How does a nanobody hold a surface that mixes greasy side chains with charged groups and exposed backbone? The site on large ribosomal subunit protein uL23, from Mycoplasmatota, offers the rings of Tyr10, Pro16 and Phe53 beside Asp11, Arg14 and an N-terminal loop. A binder must cover the nonpolar parts without leaving buried polar groups unpaired.

Target sequence: MAKVVDAKYYDLLRTPIITENSMQLVESANRYTFKVPKTANKVEIKKAVEAVFGVEVIKVNTITVLPKYKKVGKYAGLKPGYKKAIVQLKEGQKIPAFAV

Starting nanobody: QVQLQESGGGLVQPGGSLRLSCAASGTVSNFLMMGWYRQAPGKERELVASIVTPDRVIYAESVEGRFTISRDNVKNTLYLQMNSLKPEDTAMYYCRDQIYDSWGQGTQVTVSS

Predicted complex (target, then binder):
């Protein structure tokens, strides 16, 4: 069913992180991993996941990935940091877009 | 990886309609967390519509009731039907696969009398 969702919530969930490790968290702990802006807090992340996917989030953990110095050829720049969000859904709920 | 190619943009008068297409090739995601963004000159890119799960689609408030997102799994194509177009809908429209963080090159939609 179509829903009207504030675009700020969708944009906050920049990129689902799908790796072997993150998929193990889905299977073992019902936890889903997203790349979010480093300014996002746990309350905003919970609201965004609930609004976008229509699920209930019971726990949010965040990990700040620091900026890294990176040299590309003769040029150097700072690779910007980001924040990882690990969200746990209510038992029995799933986000099918994270298919294995 | 997935490759995305948009088409269907053009010049249209207010009240008119257009259907945008996004052909996907490469690794197929079944169009989960896949949608349309738009960017007008001088403005930030904004979400228009997305298929977030097999049974859930979302729309920006500004287009709700006028635009319809859909998919054709046989053709590997995502569609955006745009009706009752307004000058405010003028923008470059982009297809995005959010799982692979892939963007198409965009298709221009211009709504002008």
């Amino acid at each position: 069913m179509a829903k009207v969702v504030d675009a700020k919530y969708y944009d906050l969930l920049r990129t689902p992180i799908i790796t072997e490790n993150s998929m193990q968290l889905v299977e073992s702990a019902n936890r889903y991993t997203f790349k979010v802006p480093k300014t996002a807090n746990k309350v905003e992340i919970k609201k965004a996941v609930e609004a976008v996917f229509g699920v209930e989030v019971i726990k949010v953990n965040t990990i700040t990935v620091l900026p890294k110095y990176k040299k590309v050829g003769k040029y150097a720049g700072l690779k910007p940091g980001y924040k990882k969000a690990i969200v746990q859904l209510k038992e029995g709920q799933k986000i099918p877009a994270f298919a294995v | 990886q997935v490759q995305l190619q948009e088409s269907g943009g053009g010049l249209v008068q207010p009240g008119g309609s257009l259907r945008l297409s996004c052909a996907a090739s490469g690794t197929v995601s079944n169009f989960l967390m896949m949608g349309w963004y738009r960017q007008a000159p001088g403005k930030e890119r904004e979400l228009v519509a997305s298929i977030v799960t097999p049974d859930r689609v979302i729309y920006a408030e500004s287009v709700e009731g006028r635009f319809t997102i859909s998919r054709d799994n046989v053709k590997n194509t995502l569609y955006l039907q745009m009706n009752s177009l307004k000058p405010e809908d003028t923008a470059m429209y982009y297809c995005r696969d959010q799982i692979y963080d892939s963007w198409g090159q965009g298709t221009q939609v211009t709504v002008s009398s």

Every structure and outcome here is computed, with no binding measurement behind it. Residues are numbered sequentially along each chain, not by an antibody scheme. Each step changes the working design, meaning the best nanobody so far, and is judged against it.

## Step 1: CDR3 position 101

Verdict on p.Asp101Tyr?

Prediction: Neutral. The binder's Asp101 only grazes target Thr15, while the larger tyrosine rests against it. The extra contact brings no evident gain, so the working design keeps aspartate.

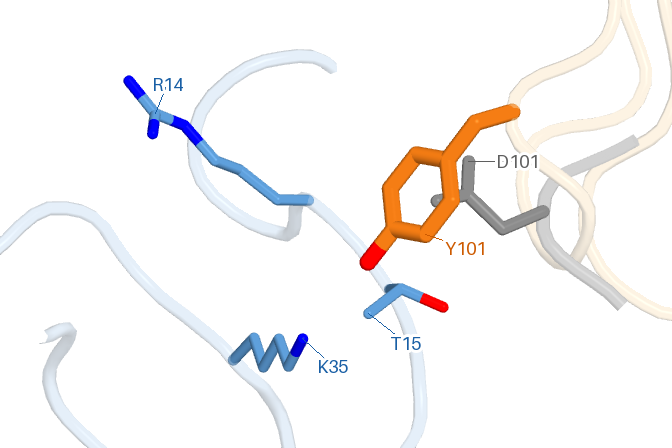
The p.Asp101Tyr change near target Arg14, Thr15 and Lys35, with the old side chain gray, the new one orange and target residues blue. Throughout, dashed lines are the polar contacts of just the one model drawn; some don't hold up in repeat predictions, and the text doesn't count them.

## Step 2: CDR2 positions 50 and 52

True or false: the p.Ser50Met/p.Val52Leu variant binds less tightly than the working design.

Prediction: True, and it has no reliable pose. The binder's Ser50 hydrogen-bonds to target Tyr10, while its Val52 touches that ring and the target's own Val52. Methionine lacks the hydroxyl and both replacements add bulk, so either could be responsible. Neither is kept.

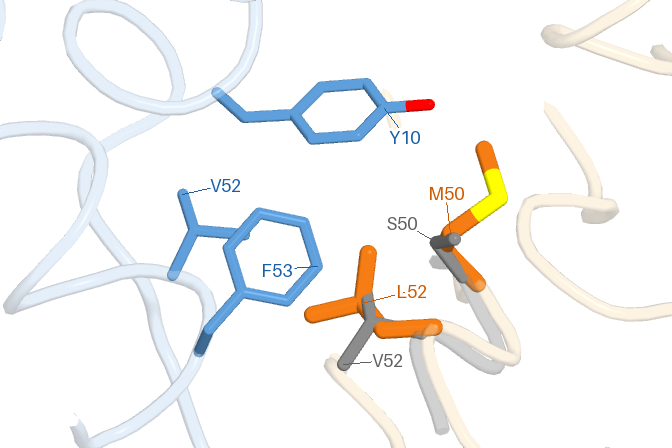
The p.Ser50Met/p.Val52Leu changes beside target Tyr10, Val52 and Phe53.

## Step 3: CDR2 position 55

Is the effect of p.Asp55Tyr on affinity positive, negative, or null?

Prediction: Strongly negative, with no dependable pose. The binder's Asp55 meets target Met1 through a hydrogen bond between backbones, which tyrosine could also make in principle. That contact does not explain the loss. Aspartate stays.

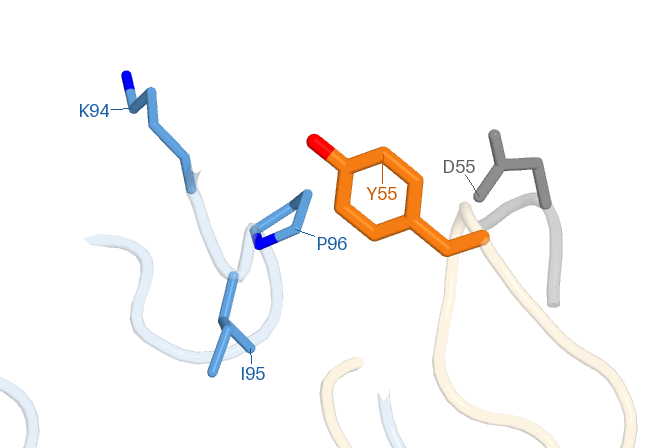
The p.Asp55Tyr variant laid onto the earlier pose, near target Lys94, Ile95 and Pro96.

## Step 4: positions 52 and 99

What's the effect of p.Val52Ile/p.Ile99Met on binding?

Prediction: Negative, by a wide margin, and the pose is uncertain. The binder's Val52 lies against target Tyr10 and Val52, and its CDR3 Ile99 against target Pro16 and Ile18. Both replacements remain hydrophobic, which suggests that shape matters in at least one spot. Both are dropped.

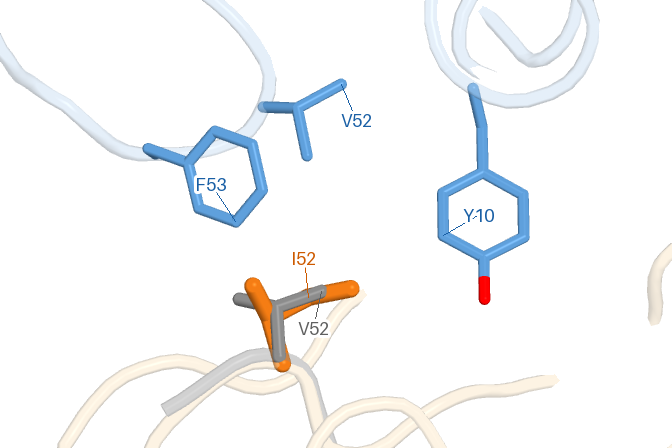
The p.Val52Ile change beside target Tyr10, Val52 and Phe53.

## Step 5: CDR2 positions 52 and 56

Verdict on p.Val52His/p.Arg56Tyr?

Prediction: Highly detrimental, with no convincing placement. The binder's Arg56 lies along target Lys3, Val52 and Phe53 and hydrogen-bonds to the backbone of target Ala51 and Val52. Tyrosine cannot reproduce arginine's array of donors, and histidine brings a polar ring into a nonpolar contact. Either may hurt, and neither is retained.

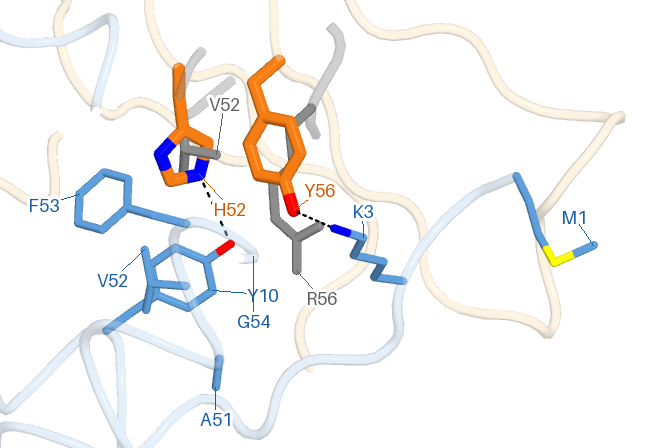
The p.Val52His/p.Arg56Tyr changes among target Lys3, Tyr10, Ala51, Val52 and Phe53.

## Step 6: CDR1 position 32

True or false: the p.Leu32Ile variant binds less tightly than the working design.

Prediction: False; binding is roughly equal. Both isomers touch target Ala97, so branching seems unimportant here. Elsewhere, binder Val52 reaches target Phe53, and binder Asp55 loses its bond to target Met1. Leucine remains.

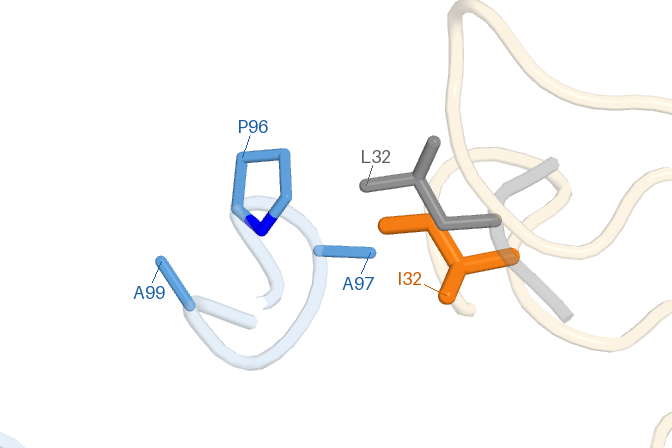
The p.Leu32Ile change near target Pro96, Ala97 and Ala99.

## Step 7: positions 56 and 101

Is the effect of p.Arg56Lys/p.Asp101Glu on affinity positive, negative, or null?

Prediction: Sharply negative, without a trustworthy pose. Both charges survive, but lysine's single amine may not bridge the backbone of target Ala51 and Val52 as arginine does. Binder Asp101 only brushes target Thr15, making lysine the likelier cause, though the pair cannot prove it. Both are discarded.

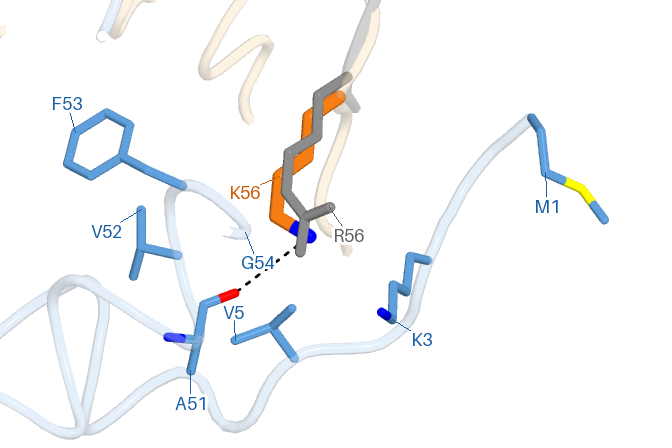
The p.Arg56Lys change near target Lys3, Ala51, Val52 and Phe53.

## Step 8: CDR2 position 55

What's the effect of p.Asp55Arg on binding?

Prediction: Heavily negative, and the nanobody cannot be placed with confidence. The backbone bond from binder Asp55 to target Met1 gives no explanation. Reversing the charge may be unfavorable against a lysine-rich target, or may disturb the loop. The change is set aside.

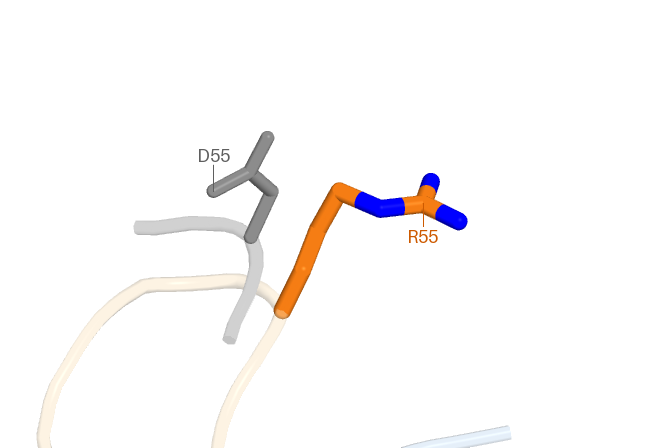
The p.Asp55Arg change, with no target residue close enough to be drawn.

## Step 9: CDR2 position 55

Verdict on p.Asp55Glu?

Prediction: Neutral. Glutamate preserves the backbone bond to target Met1 and the negative charge. Set beside tyrosine and arginine, this suggests that the position favors an acid of either length. Aspartate carries on.

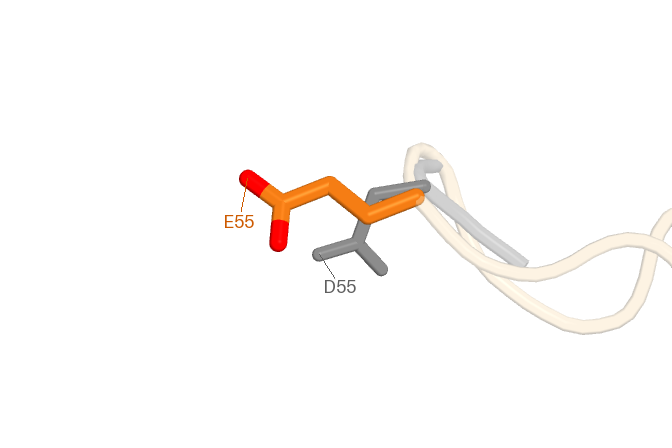
The p.Asp55Glu change, with no target residue near enough to show.

## Step 10: CDR2 position 58

True or false: the p.Ile58Pro variant binds less tightly than the working design.

Prediction: True, far less tightly, and its pose is in doubt. The binder's Ile58 touches target Val5 and Tyr10, between two residues that pair with the target's N-terminal backbone. Proline restricts backbone angles and lacks an amide hydrogen, so it probably distorts this strand. It is not adopted.

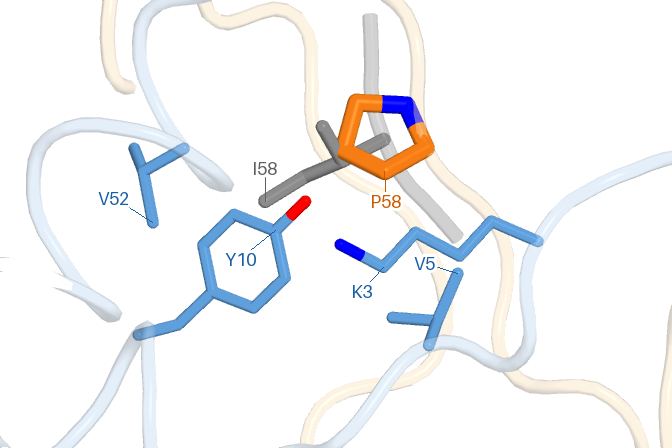
The p.Ile58Pro change among target Lys3, Val5, Tyr10 and Val52.

## Step 11: CDR2 positions 57 and 59

Is the effect of p.Val57Thr/p.Tyr59Ser on affinity positive, negative, or null?

Prediction: Positive. Like valine, binder Thr57 touches target Ala2 and pairs with the backbone of target Lys3. Binder Ser59 gives up tyrosine's contact with target Ala2 but keeps the backbone bonds to target Lys3 and Val5.

Binder Val52 also gains target Phe53, while binder Asp55 loses its bond to target Met1. The same exchange brings no gain in step 6, so it is a weak explanation. Both changes enter the working design, their separate contributions unresolved.

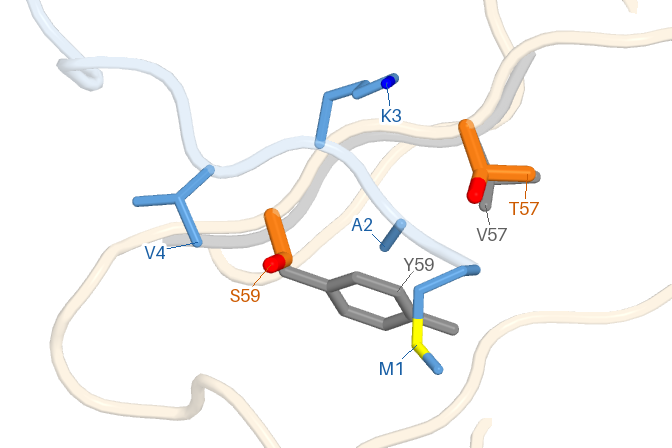
The p.Val57Thr/p.Tyr59Ser changes along target Met1, Ala2, Lys3 and Val4.

## Step 12: CDR2 position 56

What's the effect of p.Arg56Asn on binding?

Prediction: Severely negative, with no credible pose. Asparagine can donate hydrogen bonds, but it is uncharged and probably too short to reach the backbone of target Ala51 and Val52. It also offers less surface to target Lys3 and Phe53. Arginine stays.

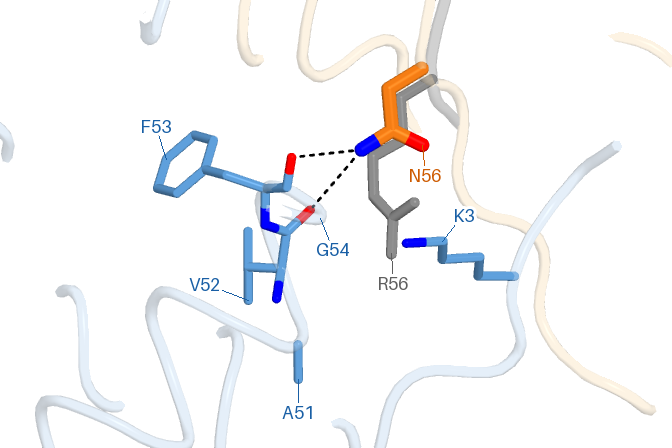
The p.Arg56Asn change near target Lys3, Ala51, Val52 and Phe53.

## Step 13: CDR1 position 33

Verdict on p.Met33Val?

Prediction: Very detrimental, leaving the pose unresolved. The binder's long, flexible Met33 spans target Pro16, Phe53 and Ala97. Short, branched valine likely leaves a gap in this hydrophobic patch. Methionine is retained.

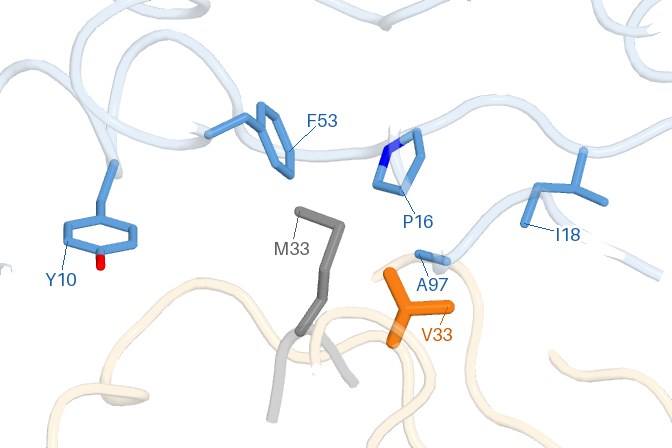
The p.Met33Val change facing target Tyr10, Pro16, Ile18, Phe53 and Ala97.

## Step 14: CDR2 position 56

True or false: the p.Arg56Trp variant binds less tightly than the working design.

Prediction: True, by a large margin, and no pose is reliable. Tryptophan has ample surface for target Val52 and Phe53, but only one side-chain donor and no charge. Bulk apparently cannot substitute for arginine's reach and bonds to the target backbone, so arginine remains.

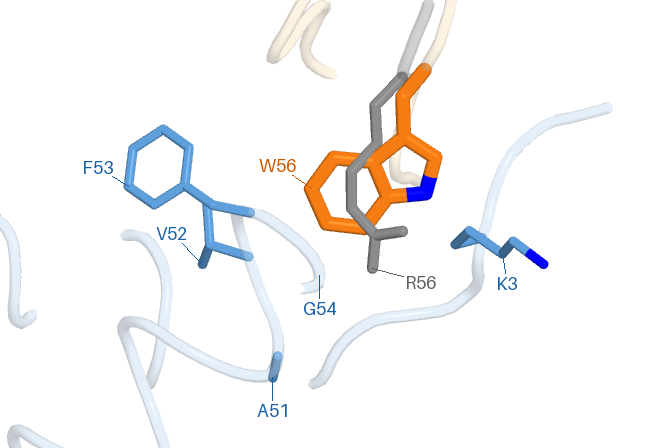
The p.Arg56Trp variant laid onto the earlier pose, near target Lys3, Ala51, Val52 and Phe53.

## Step 15: CDR2 position 57

Is the effect of p.Thr57Val on affinity positive, negative, or null?

Prediction: Null. Valine keeps the contact with target Ala2 and the backbone bond to target Lys3, while binder Met33 trades target Ala97 for Tyr10. Since undoing this half of step 11 costs little, binder Ser59 probably supplies that gain. The working design keeps threonine.

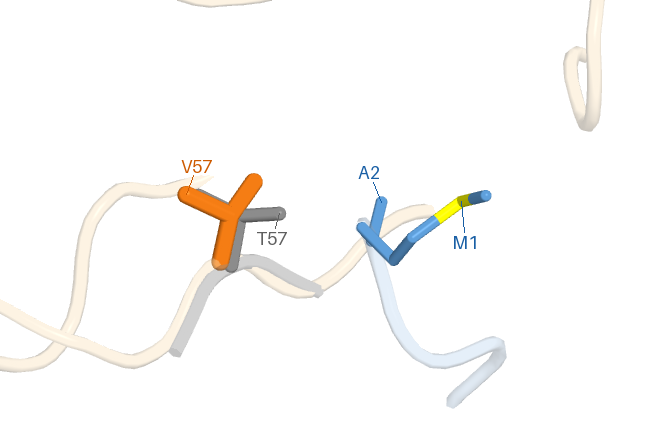
The p.Thr57Val change beside target Met1 and Ala2.

## Step 16: CDR2 positions 50 and 56

What's the effect of p.Ser50Asp/p.Arg56Asn on binding?

Prediction: Deeply negative, with an uncertain pose. Aspartate puts a charge where binder Ser50 bonds to target Tyr10. However, asparagine alone causes a large predicted loss in step 12, so the pair reveals little about aspartate. Neither goes forward.

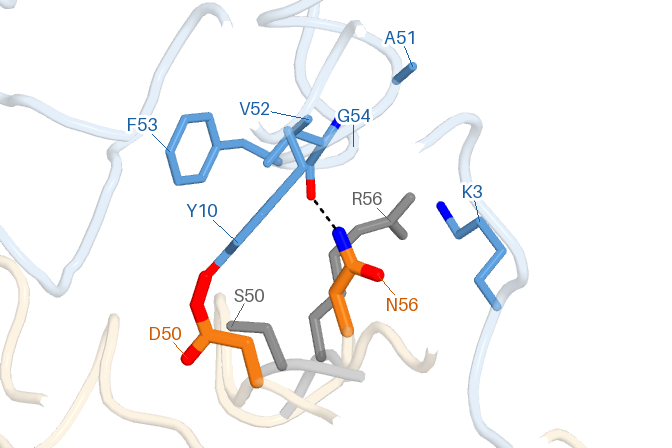
The p.Ser50Asp/p.Arg56Asn changes near target Lys3, Tyr10, Ala51, Val52 and Phe53.

## Step 17: CDR2 position 58

Verdict on p.Ile58Val?

Prediction: Beneficial. Valine, one carbon smaller, still touches target Val5 and Tyr10 and, unlike proline, suits an extended strand. Binder Leu32 gains target Pro16 and Phe98, and binder Met33 moves from target Ala97 to Tyr10, though binder Arg96 loses a bond to the backbone of target Arg14. The smaller side chain may let CDR1 settle closer. Valine joins the working design.

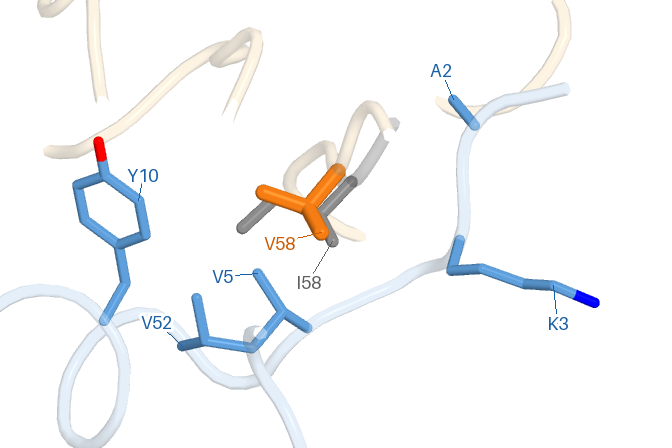
The p.Ile58Val change among target Ala2, Lys3, Val5, Tyr10 and Val52.

## Step 18: CDR2 position 52

True or false: the p.Val52Leu variant binds less tightly than the working design.

Prediction: True. Leucine keeps target Tyr10 and Val52 but exchanges target Phe53 for Val5, and the pose shifts. Binder Leu32 and Met33 lose the contacts gained in step 17 and pick up target Pro96 and Ala97, respectively. A new hydrogen bond from binder Tyr37 to target Tyr10 does not make up the difference. The space seems sized for valine, which stays.

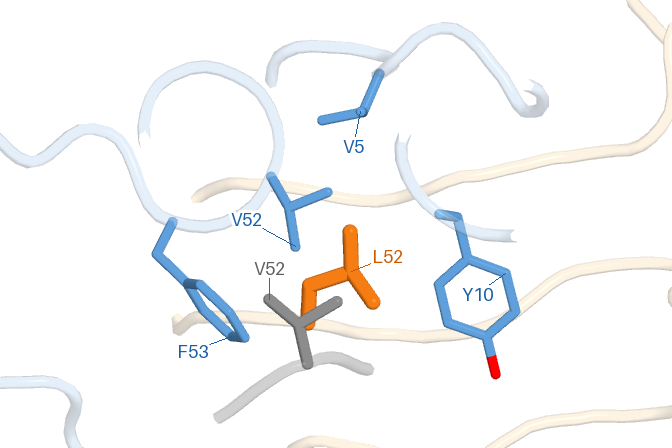
The p.Val52Leu change among target Val5, Tyr10, Val52 and Phe53.

## Step 19: CDR2 position 57

Is the effect of p.Thr57Asp on affinity positive, negative, or null?

Prediction: Positive. Aspartate still touches target Ala2 and pairs with the backbone of target Lys3, but lacks a hydrogen bond that threonine makes to the backbone of target Ala2. The contacts therefore do not explain the gain. Attraction to the target's positively charged N-terminal segment is plausible, although no salt bridge appears. The change is kept.

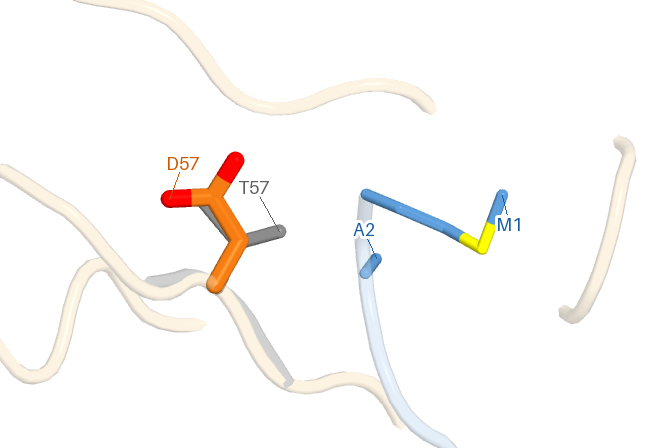
The p.Thr57Asp change beside target Met1 and Ala2.

## What does this target want from a binder?

The best design overall is p.Val57Asp/p.Ile58Val/p.Tyr59Ser relative to the start. It is predicted to bind far better, with moderate confidence in the modelled interface.

Final nanobody: QVQLQESGGGLVQPGGSLRLSCAASGTVSNFLMMGWYRQAPGKERELVASIVTPDRDVSAESVEGRFTISRDNVKNTLYLQMNSLKPEDTAMYYCRDQIYDSWGQGTQVTVSS

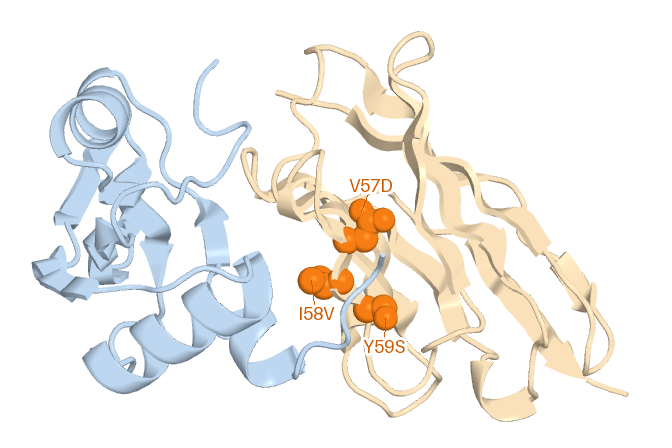
The whole final complex, with the target pale blue, the binder pale orange and side chains that differ from the start as orange spheres.

The predictions favor a CDR2 strand paired with the backbone of target Lys3 and Val5, carrying aspartate at binder position 57, valine at 58 and serine at 59. They also favor an acid at 55 and arginine at 56, which reaches the backbone of target Ala51 and Val52.

Target Tyr10 is the modelled hub, with hydrogen bonds from binder Ser50 and Gln98 and contacts from binder Met33, Tyr37, Leu47, Val52 and Val58. Around it, the predictions favor a long hydrophobic side chain at binder position 33 and a compact one at 52. Binder Leu32 and Ile99 extend the nonpolar cover, while positions 32 and 101 show some tolerance.

The predictions argue against replacing binder Arg56, shortening Met33, enlarging Val52, placing proline at 58, or putting tyrosine or arginine at 55. Fit and backbone hydrogen bonding appear to count for more than added bulk.